The site posed a mixed chemical problem: exposed aromatic rings lay on a set of strands among arginines, lysines and acidic residues, so a binder had to cover the rings while leaving the nearby charges paired or solvated. The target was an Ssb-like OB fold protein, of the single-stranded DNA binding family, from a Candidatus Heimdallarchaeota archaeon.

Target sequence: MKIENLQPEANFDELKVRVVSKDGPREVQSRDRTLYVWDVLVVDETGSTVLTLWGRDAAEEYKIGQVISIQNGWCKMFRDKKQISLGKVGKIFPADDDPNIPTKVPE

Starting minibinder, 64 residues: QTYDLKGYPKLYDELFEKYMKRNRKDFKGGEPDEDDKEWLEFLALEEMISIVKEEEELERKKNQ

Predicted structure:
Amino acid sequence: MKIENLQPEANFDELKVRVVSKDGPREVQSRDRTLYVWDVLVVDETGSTVLTLWGRDAAEEYKIGQVISIQNGWCKMFRDKKQISLGKVGKIFPADDDPNIPTKVPE
Amino acid sequence: QTYDLKGYPKLYDELFEKYMKRNRKDFKGGEPDEDDKEWLEFLALEEMISIVKEEEELERKKNQ
Repeated sequence: MKIENLQPEANFDELKVRVVSKDGPREVQSRDRTLYVWDVLVVDETGSTVLTLWGRDAAEEYKIGQVISIQNGWCKMFRDKKQISLGKVGKIFPADDDPNIPTKVPE
Repeated sequence: QTYDLKGYPKLYDELFEKYMKRNRKDFKGGEPDEDDKEWLEFLALEEMISIVKEEEELERKKNQ
């Protein structure tokens, strides 16, 4: 599975990507809860997308330049842009470096 | 910075219902359990945040 092949409004089994940037945590005030969200910009050899993570420290263990495996994710579409998050049982694992995956968003 | 989403209960309910309907076939018995509901909540909040970010970007451009 590559970013260009993600189906909007569907689960995906695995996506291997490189972390390009992390933005957060940003506080979210919802009804009776305070939550925290991160936007993590990720790339593979086909494109880039934003991975949303929930939790005050949710993105702290992933470093800029690190290759990770996103398992059991969800893809959605907003204004013709794909966005991804974890599914109900989604997890992220470190992965071996892959020199075919760029370190920057392709121009 | 803080996303204050408490003022949009109708939008939240609409988005939650949207994602519930799209995923109903994957819920046991056609009803979400508590873990399903938390996941649906995150999907709804993520879309609300995307809307807010779009509004923030439009406001920034007006000041240029």

Structures and outcomes alike were computed rather than measured, with each change judged by how a predictive model rated the interface.

In the starting complex, the binder's short N-terminal strand paired with the backbone of target E27 and Q29. Its first helix reached target E9 and W74, while its second ran across target W74, W54 and F78, flanked by salt bridges. This design was the first reference, the running best on which each variant was built and against which it was compared. All substitutions were in the binder.

## Variant 1: E38D

E38D shortened an acid on the second helix that formed a salt bridge with target R33. The variant ranked worse and was dropped. The aspartate found no lasting partner, and binder D33 also lost its bridge to target K88. In this setting, the shorter side chain probably reached the arginine less easily.

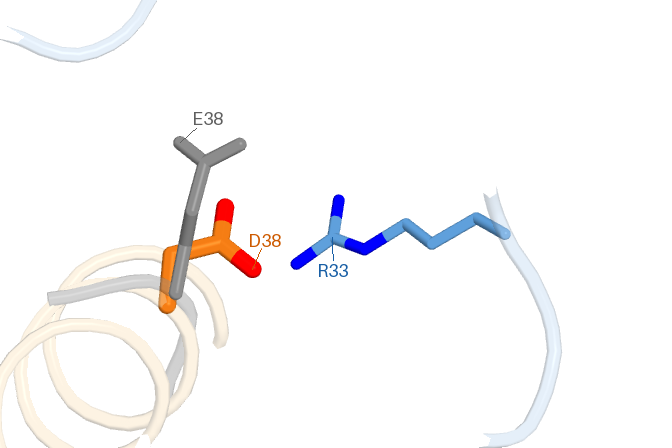
Binder E38D beside target R33, with the old side chain in gray, the new one in orange and the target in blue. Each close-up shows one of several predicted models, with close polar atoms joined by dashes; some don't hold up in repeat predictions, and the text doesn't count them.

## Variant 2: L5S and N23Y

Binder L5, just past the strand, rested on target V28 and shared a backbone hydrogen bond with target Q29, while N23 in the first helix lay against target W74. With serine and tyrosine in their places, the design underperformed in silico. Neither new residue held a contact, and binder Q1 came unpaired from target E27. The leucine may have anchored the strand, though the tyrosine's share of the loss could not be separated.

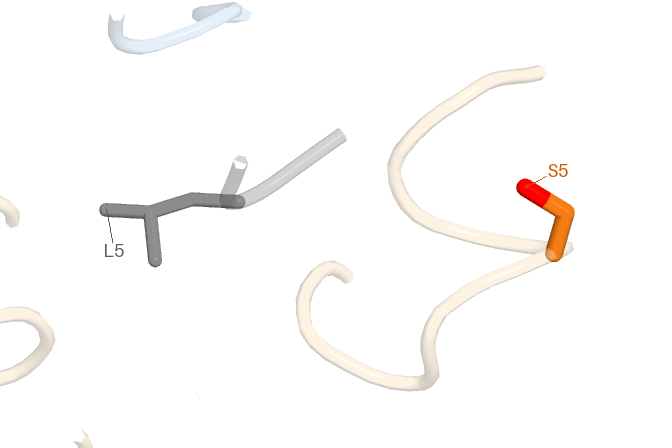
Binder L5S, with the old binder overlaid on the new pose and no target residue near enough to draw.

## Variant 3: K6P and E47L

Proline replaced binder K6, a loop residue that lay along target Q29, S30 and R31 and bonded to the backbone of the first. Leucine replaced binder E47, which touched target F78. The pair ranked worse. L47 met target K76 and F78, but P6 made no stable contact. Proline lacks both a charge and an amide hydrogen, and it restricts the backbone, so the loop seemed the likelier source of trouble.

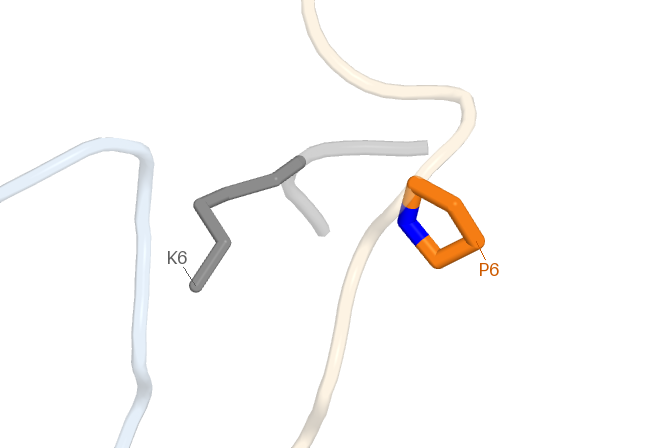
Binder K6P, with the old binder superposed on the new pose and no target residue within drawing distance.

## Variant 4: W39E

Binder W39, in the second helix, sat against target W74, G87 and K88 and hydrogen-bonded to the backbone of target L86. Glutamate here underperformed the reference in silico. It kept only target G87 and K88, and binder L43 also came off target W74. The indole probably suited this spot because it combined a broad nonpolar face with a hydrogen bond donor, and a carboxylate offered neither.

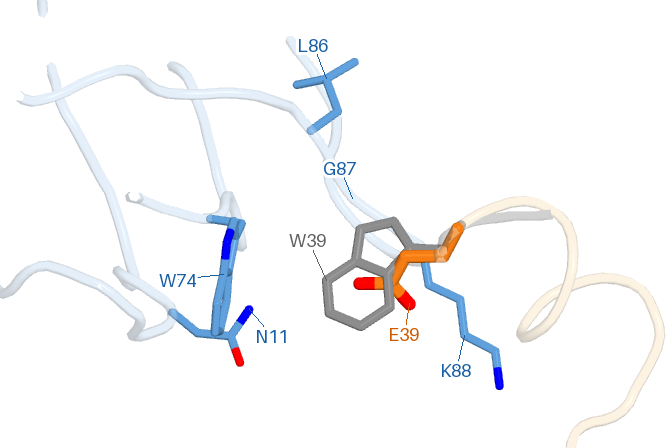
Binder W39E among target N11, W74, L86, G87 and K88.

## Variant 5: D4N

D4N neutralized a strand residue that only grazed target Q29. The ranking hardly moved, and the reference stayed. Asparagine was equally peripheral, suggesting that this charge mattered little, although binder K6 slipped off target S30.

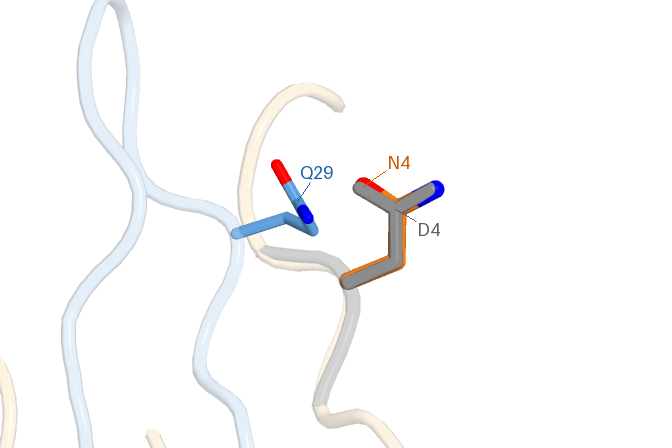
Binder D4N next to target Q29.

## Variant 6: D36G and F42K

In the second helix, glycine replaced D36, which leaned on target K88 and formed a salt bridge with it, and lysine replaced F42, which lay on target W54. This variant ranked better and became the reference. G36 scarcely reached target K88, K42 stayed on target W54, and binder Y19 gained contact with target W74. Lysine can lay its methylenes along an indole while keeping its charge solvated, and glycine may have let the helix settle differently. Either could have supplied the gain.

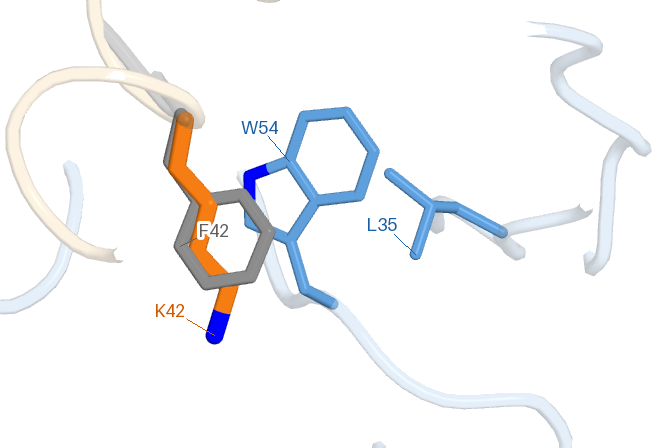
Binder F42K with target L35 and W54.

## Variant 7: R22I and S50D

R22I removed a first-helix arginine that paired with target E9 and touched target W74. S50D changed a second-helix serine that met target F78 and hydrogen-bonded to target Q83. The result ranked about level with the reference and was not kept. D50 retained both partners and added a salt bridge to target K76, whereas I22 only brushed the target and binder E56 lost its bridge to target R26. Gains and losses may have cancelled.

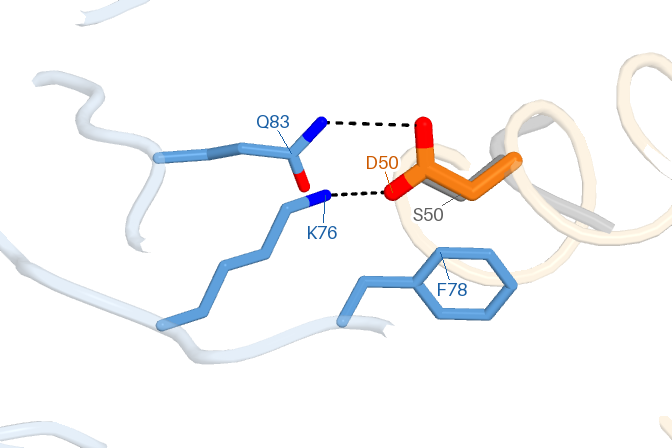
Binder S50D near target K76, F78 and Q83.

## Variant 8: F27L and E46K

F27L altered a loop residue at the fringe of target K88. E46K reversed a charge in the middle of the second helix, where glutamate touched target T52, hydrogen-bonded to target W54 and S85, and paired with target K76. Together they ranked worse. L27 had no settled contact, and K46 turned to target D39 and T52, while binder Y19 and N23 left target W74. The new salt bridge to target D39 probably could not replace the glutamate's network, though F27L may have contributed.

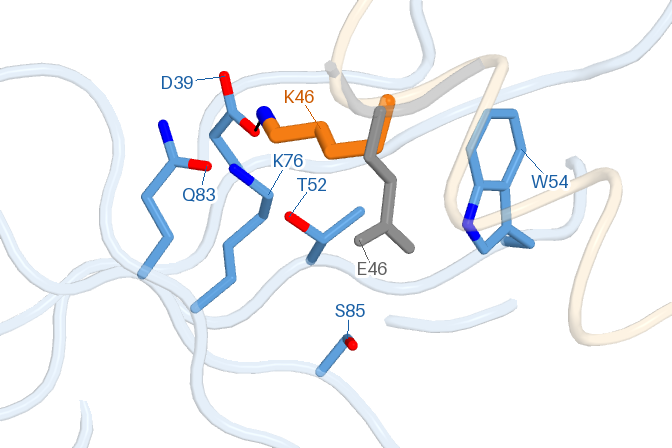
Binder E46K surrounded by target D39, T52, W54, K76, Q83 and S85.

## Variant 9: E47Y

Binder E47, resting on target F78, was changed to tyrosine alone. The variant outperformed the reference in silico and took its place. Y47 lay against the same phenylalanine, and an aromatic ring was plausibly a better neighbor for it than a carboxylate. Farther away, binder R22 traded its salt bridge with target E9 for a hydrogen bond to that residue's backbone.

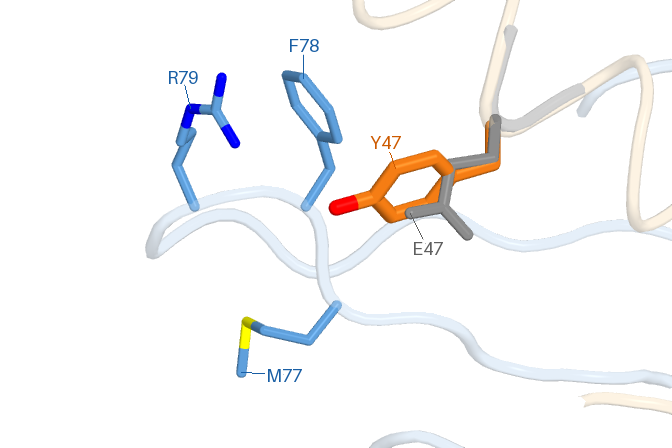
Binder E47Y beside target M77, F78 and R79.

## Variant 10: K6R

K6R kept the positive charge of the loop residue that lay on target Q29 and S30. It made no appreciable difference to the ranking, so lysine remained. Arginine touched the same residues without the backbone hydrogen bond to target Q29, which suggested that this bond was dispensable while the side chain stayed in place.

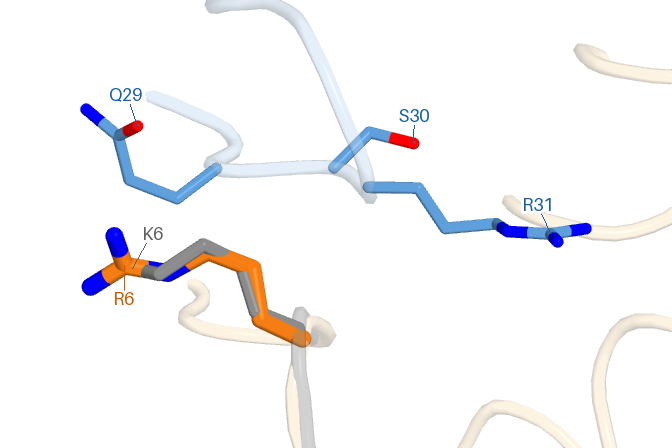
Binder K6R along target Q29, S30 and R31.

## Variant 11: K42W

Tryptophan was tried in place of binder K42, against target W54. The design ranked far worse. W42 touched target L35 as well as W54, but binder Y19 and N23 lost target W74, and binder K6 lost target S30. The bulky ring may have won local contact by shifting the rest of the binder out of position.

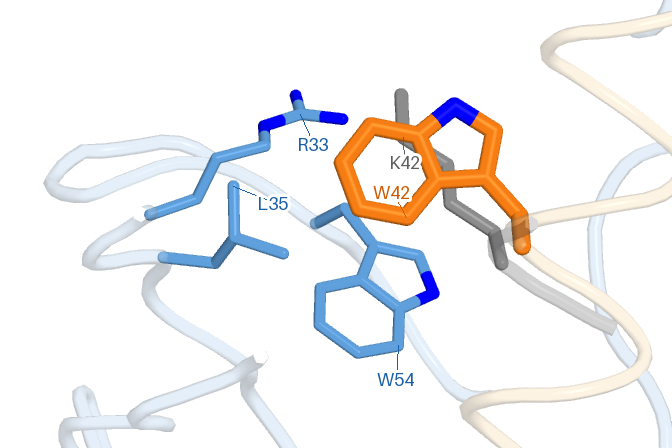
Binder K42W with target R33, L35 and W54.

## Variant 12: K6R and E17D

Binder K6, on target Q29 and S30, again became arginine, now alongside E17D at a first-helix position with no regular target partner. This combination roughly tied with the reference and was set aside. R6 extended to target R31 as well, and D17 remained out of contact. Both changes preserved charge, which probably made them easy to accommodate.

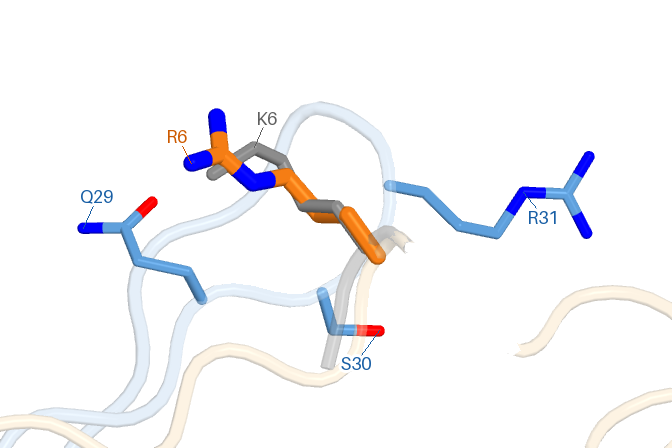
Binder K6R in the double variant, with target Q29, S30 and R31.

## Variant 13: N23F

N23F put a ring where the binder's asparagine met target W74. The ranking was essentially unchanged, and asparagine was retained. F23 touched the tryptophan, but binder Y19 no longer did, and binder R22 stopped resting on target E9. One aromatic contact seemed simply to have displaced another.

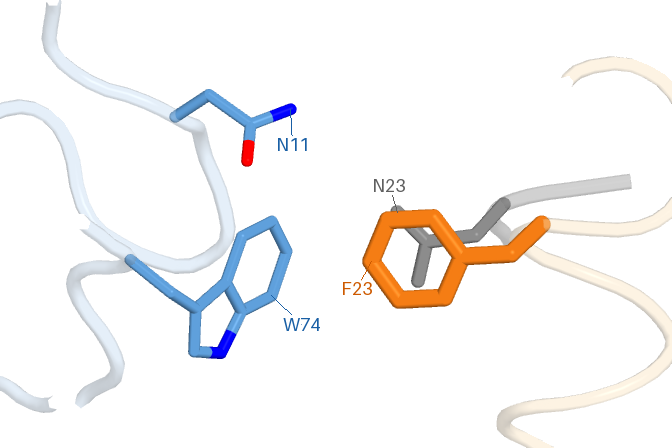
Binder N23F near target N11 and W74.

## Variant 14: R22I and E38D

Isoleucine replaced binder R22, which now touched target E9 and bonded to its backbone, and aspartate replaced binder E38, the partner of target R33. The pair outperformed the reference in silico and was carried forward. I22 settled on target W74, binder K18 formed a salt bridge with target E9, and binder E41 gained a hydrogen bond to target S30. This time D38 held the bridge to target R33.

Both substitutions had appeared earlier in variants that brought no gain. Their value therefore seemed to depend on the surrounding sequence, and neither could be credited alone.

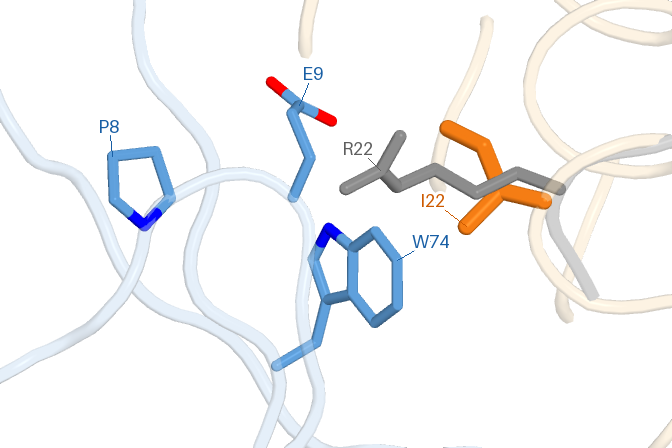
Binder R22I with target P8, E9 and W74.

## Variant 15: K6E and I22S

K6E reversed the charge lying along target Q29 and S30, and I22S put a small polar residue where isoleucine covered target W74. The variant underperformed in silico by a wide margin. E6 touched only target R31, while S22 still met target W74. The acid may have been drawn toward the arginine and away from the strand pairing, and serine offered less nonpolar surface, but the two effects were not isolated.

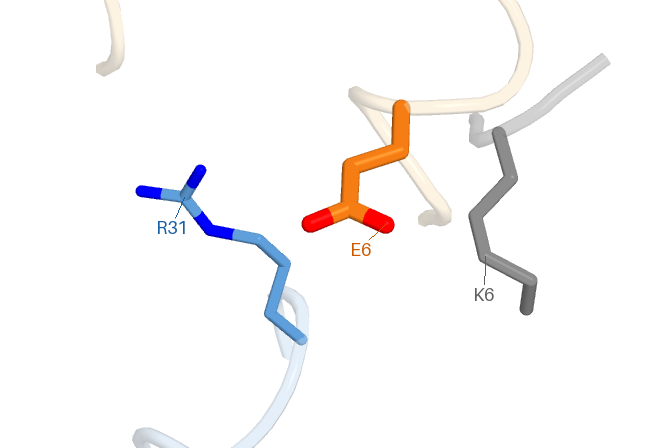
Binder K6E beside target R31, with the old binder overlaid on the new pose.

## Variant 16: G36D and I51Y

G36D restored the original acid where glycine skimmed target K88, and I51Y enlarged a second-helix residue lying on target F78. This design ranked worse. D36 recovered its salt bridge and Y51 stayed on the phenylalanine, yet binder I22 lost target W74 and binder E56 lost target R26. Either substitution might have shifted the helices. As in variant 6, the design without the bridge from position 36 ranked better.

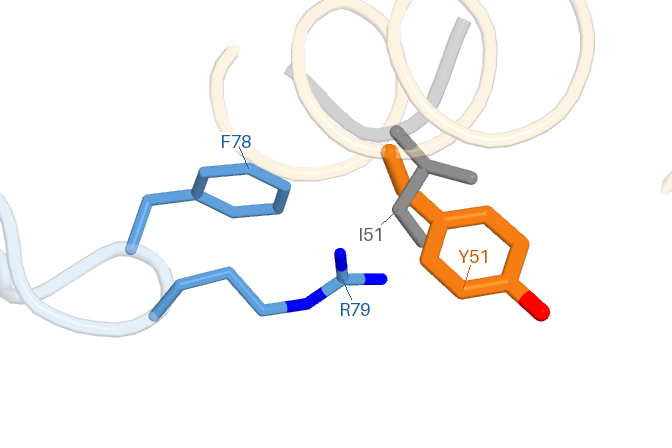
Binder I51Y next to target F78 and R79.

## Variant 17: E41Q and K53L

These substitutions removed two charges from the second helix: E41 had paired with target R33 and hydrogen-bonded to target S30, and K53 had paired with target D39. The variant underperformed the reference in silico. Q41 kept only a hydrogen bond to target R33, L53 hardly reached target R26 and D39, and binder I22 came off target W74. A new contact between binder P9 and target R31 apparently did not make up for the lost charge pairing.

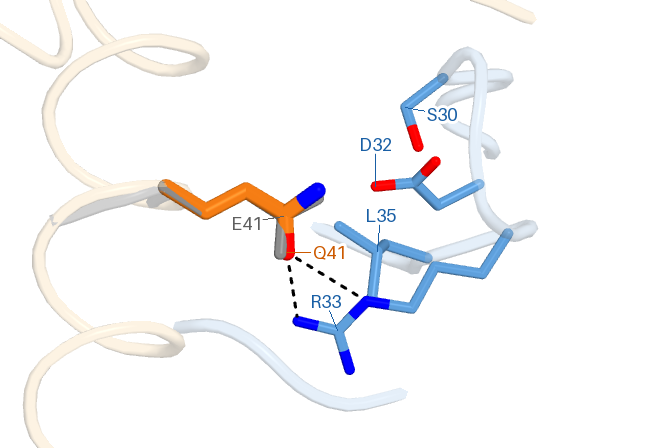
Binder E41Q among target S30, D32, R33 and L35.

## The final design and what the target favored

The best design was variant 14, which carried R22I, D36G, E38D, F42K and E47Y. It ranked far better than the start, and its interface was predicted with confidence.

Final sequence: QTYDLKGYPKLYDELFEKYMKINRKDFKGGEPDEDGKDWLEKLALEYMISIVKEEEELERKKNQ

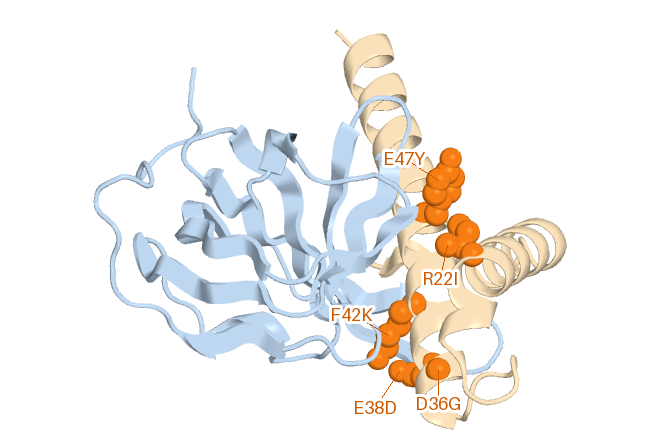
The final complex, with the target in pale blue, the binder in pale orange and side chains that differ from the start as orange spheres.

The predictions favored a binder that paired its N-terminal strand with target E27 and Q29, followed by a nonpolar L5 and a long basic residue, lysine or arginine, at position 6. They also favored cover for each exposed ring. Target W74 took binder W39, supported by Y19, I22, N23 and L43. Target W54 took binder L45, I49 and the flexible K42, and target F78 took an aromatic Y47 beside binder S50 and I51. Of the gains, only E47Y was shown by a single substitution.

Around these patches, the preferred designs matched the target's charges: binder E46 faced target K76, binder acids at 38 and 41 faced target R33, and binder K53 faced target D39. Glycine was acceptable at binder position 36 despite the lost salt bridge.

The clearest changes to avoid in the binder were glutamate at 39 and tryptophan at 42. Serine at 5, proline or glutamate at 6, lysine at 46 and neutral residues at 41 and 53 were also disfavored, though only as members of paired substitutions. Across the run, a new local contact often failed to improve the predicted interface when the strand pairing or the cover on target W74 was lost with it.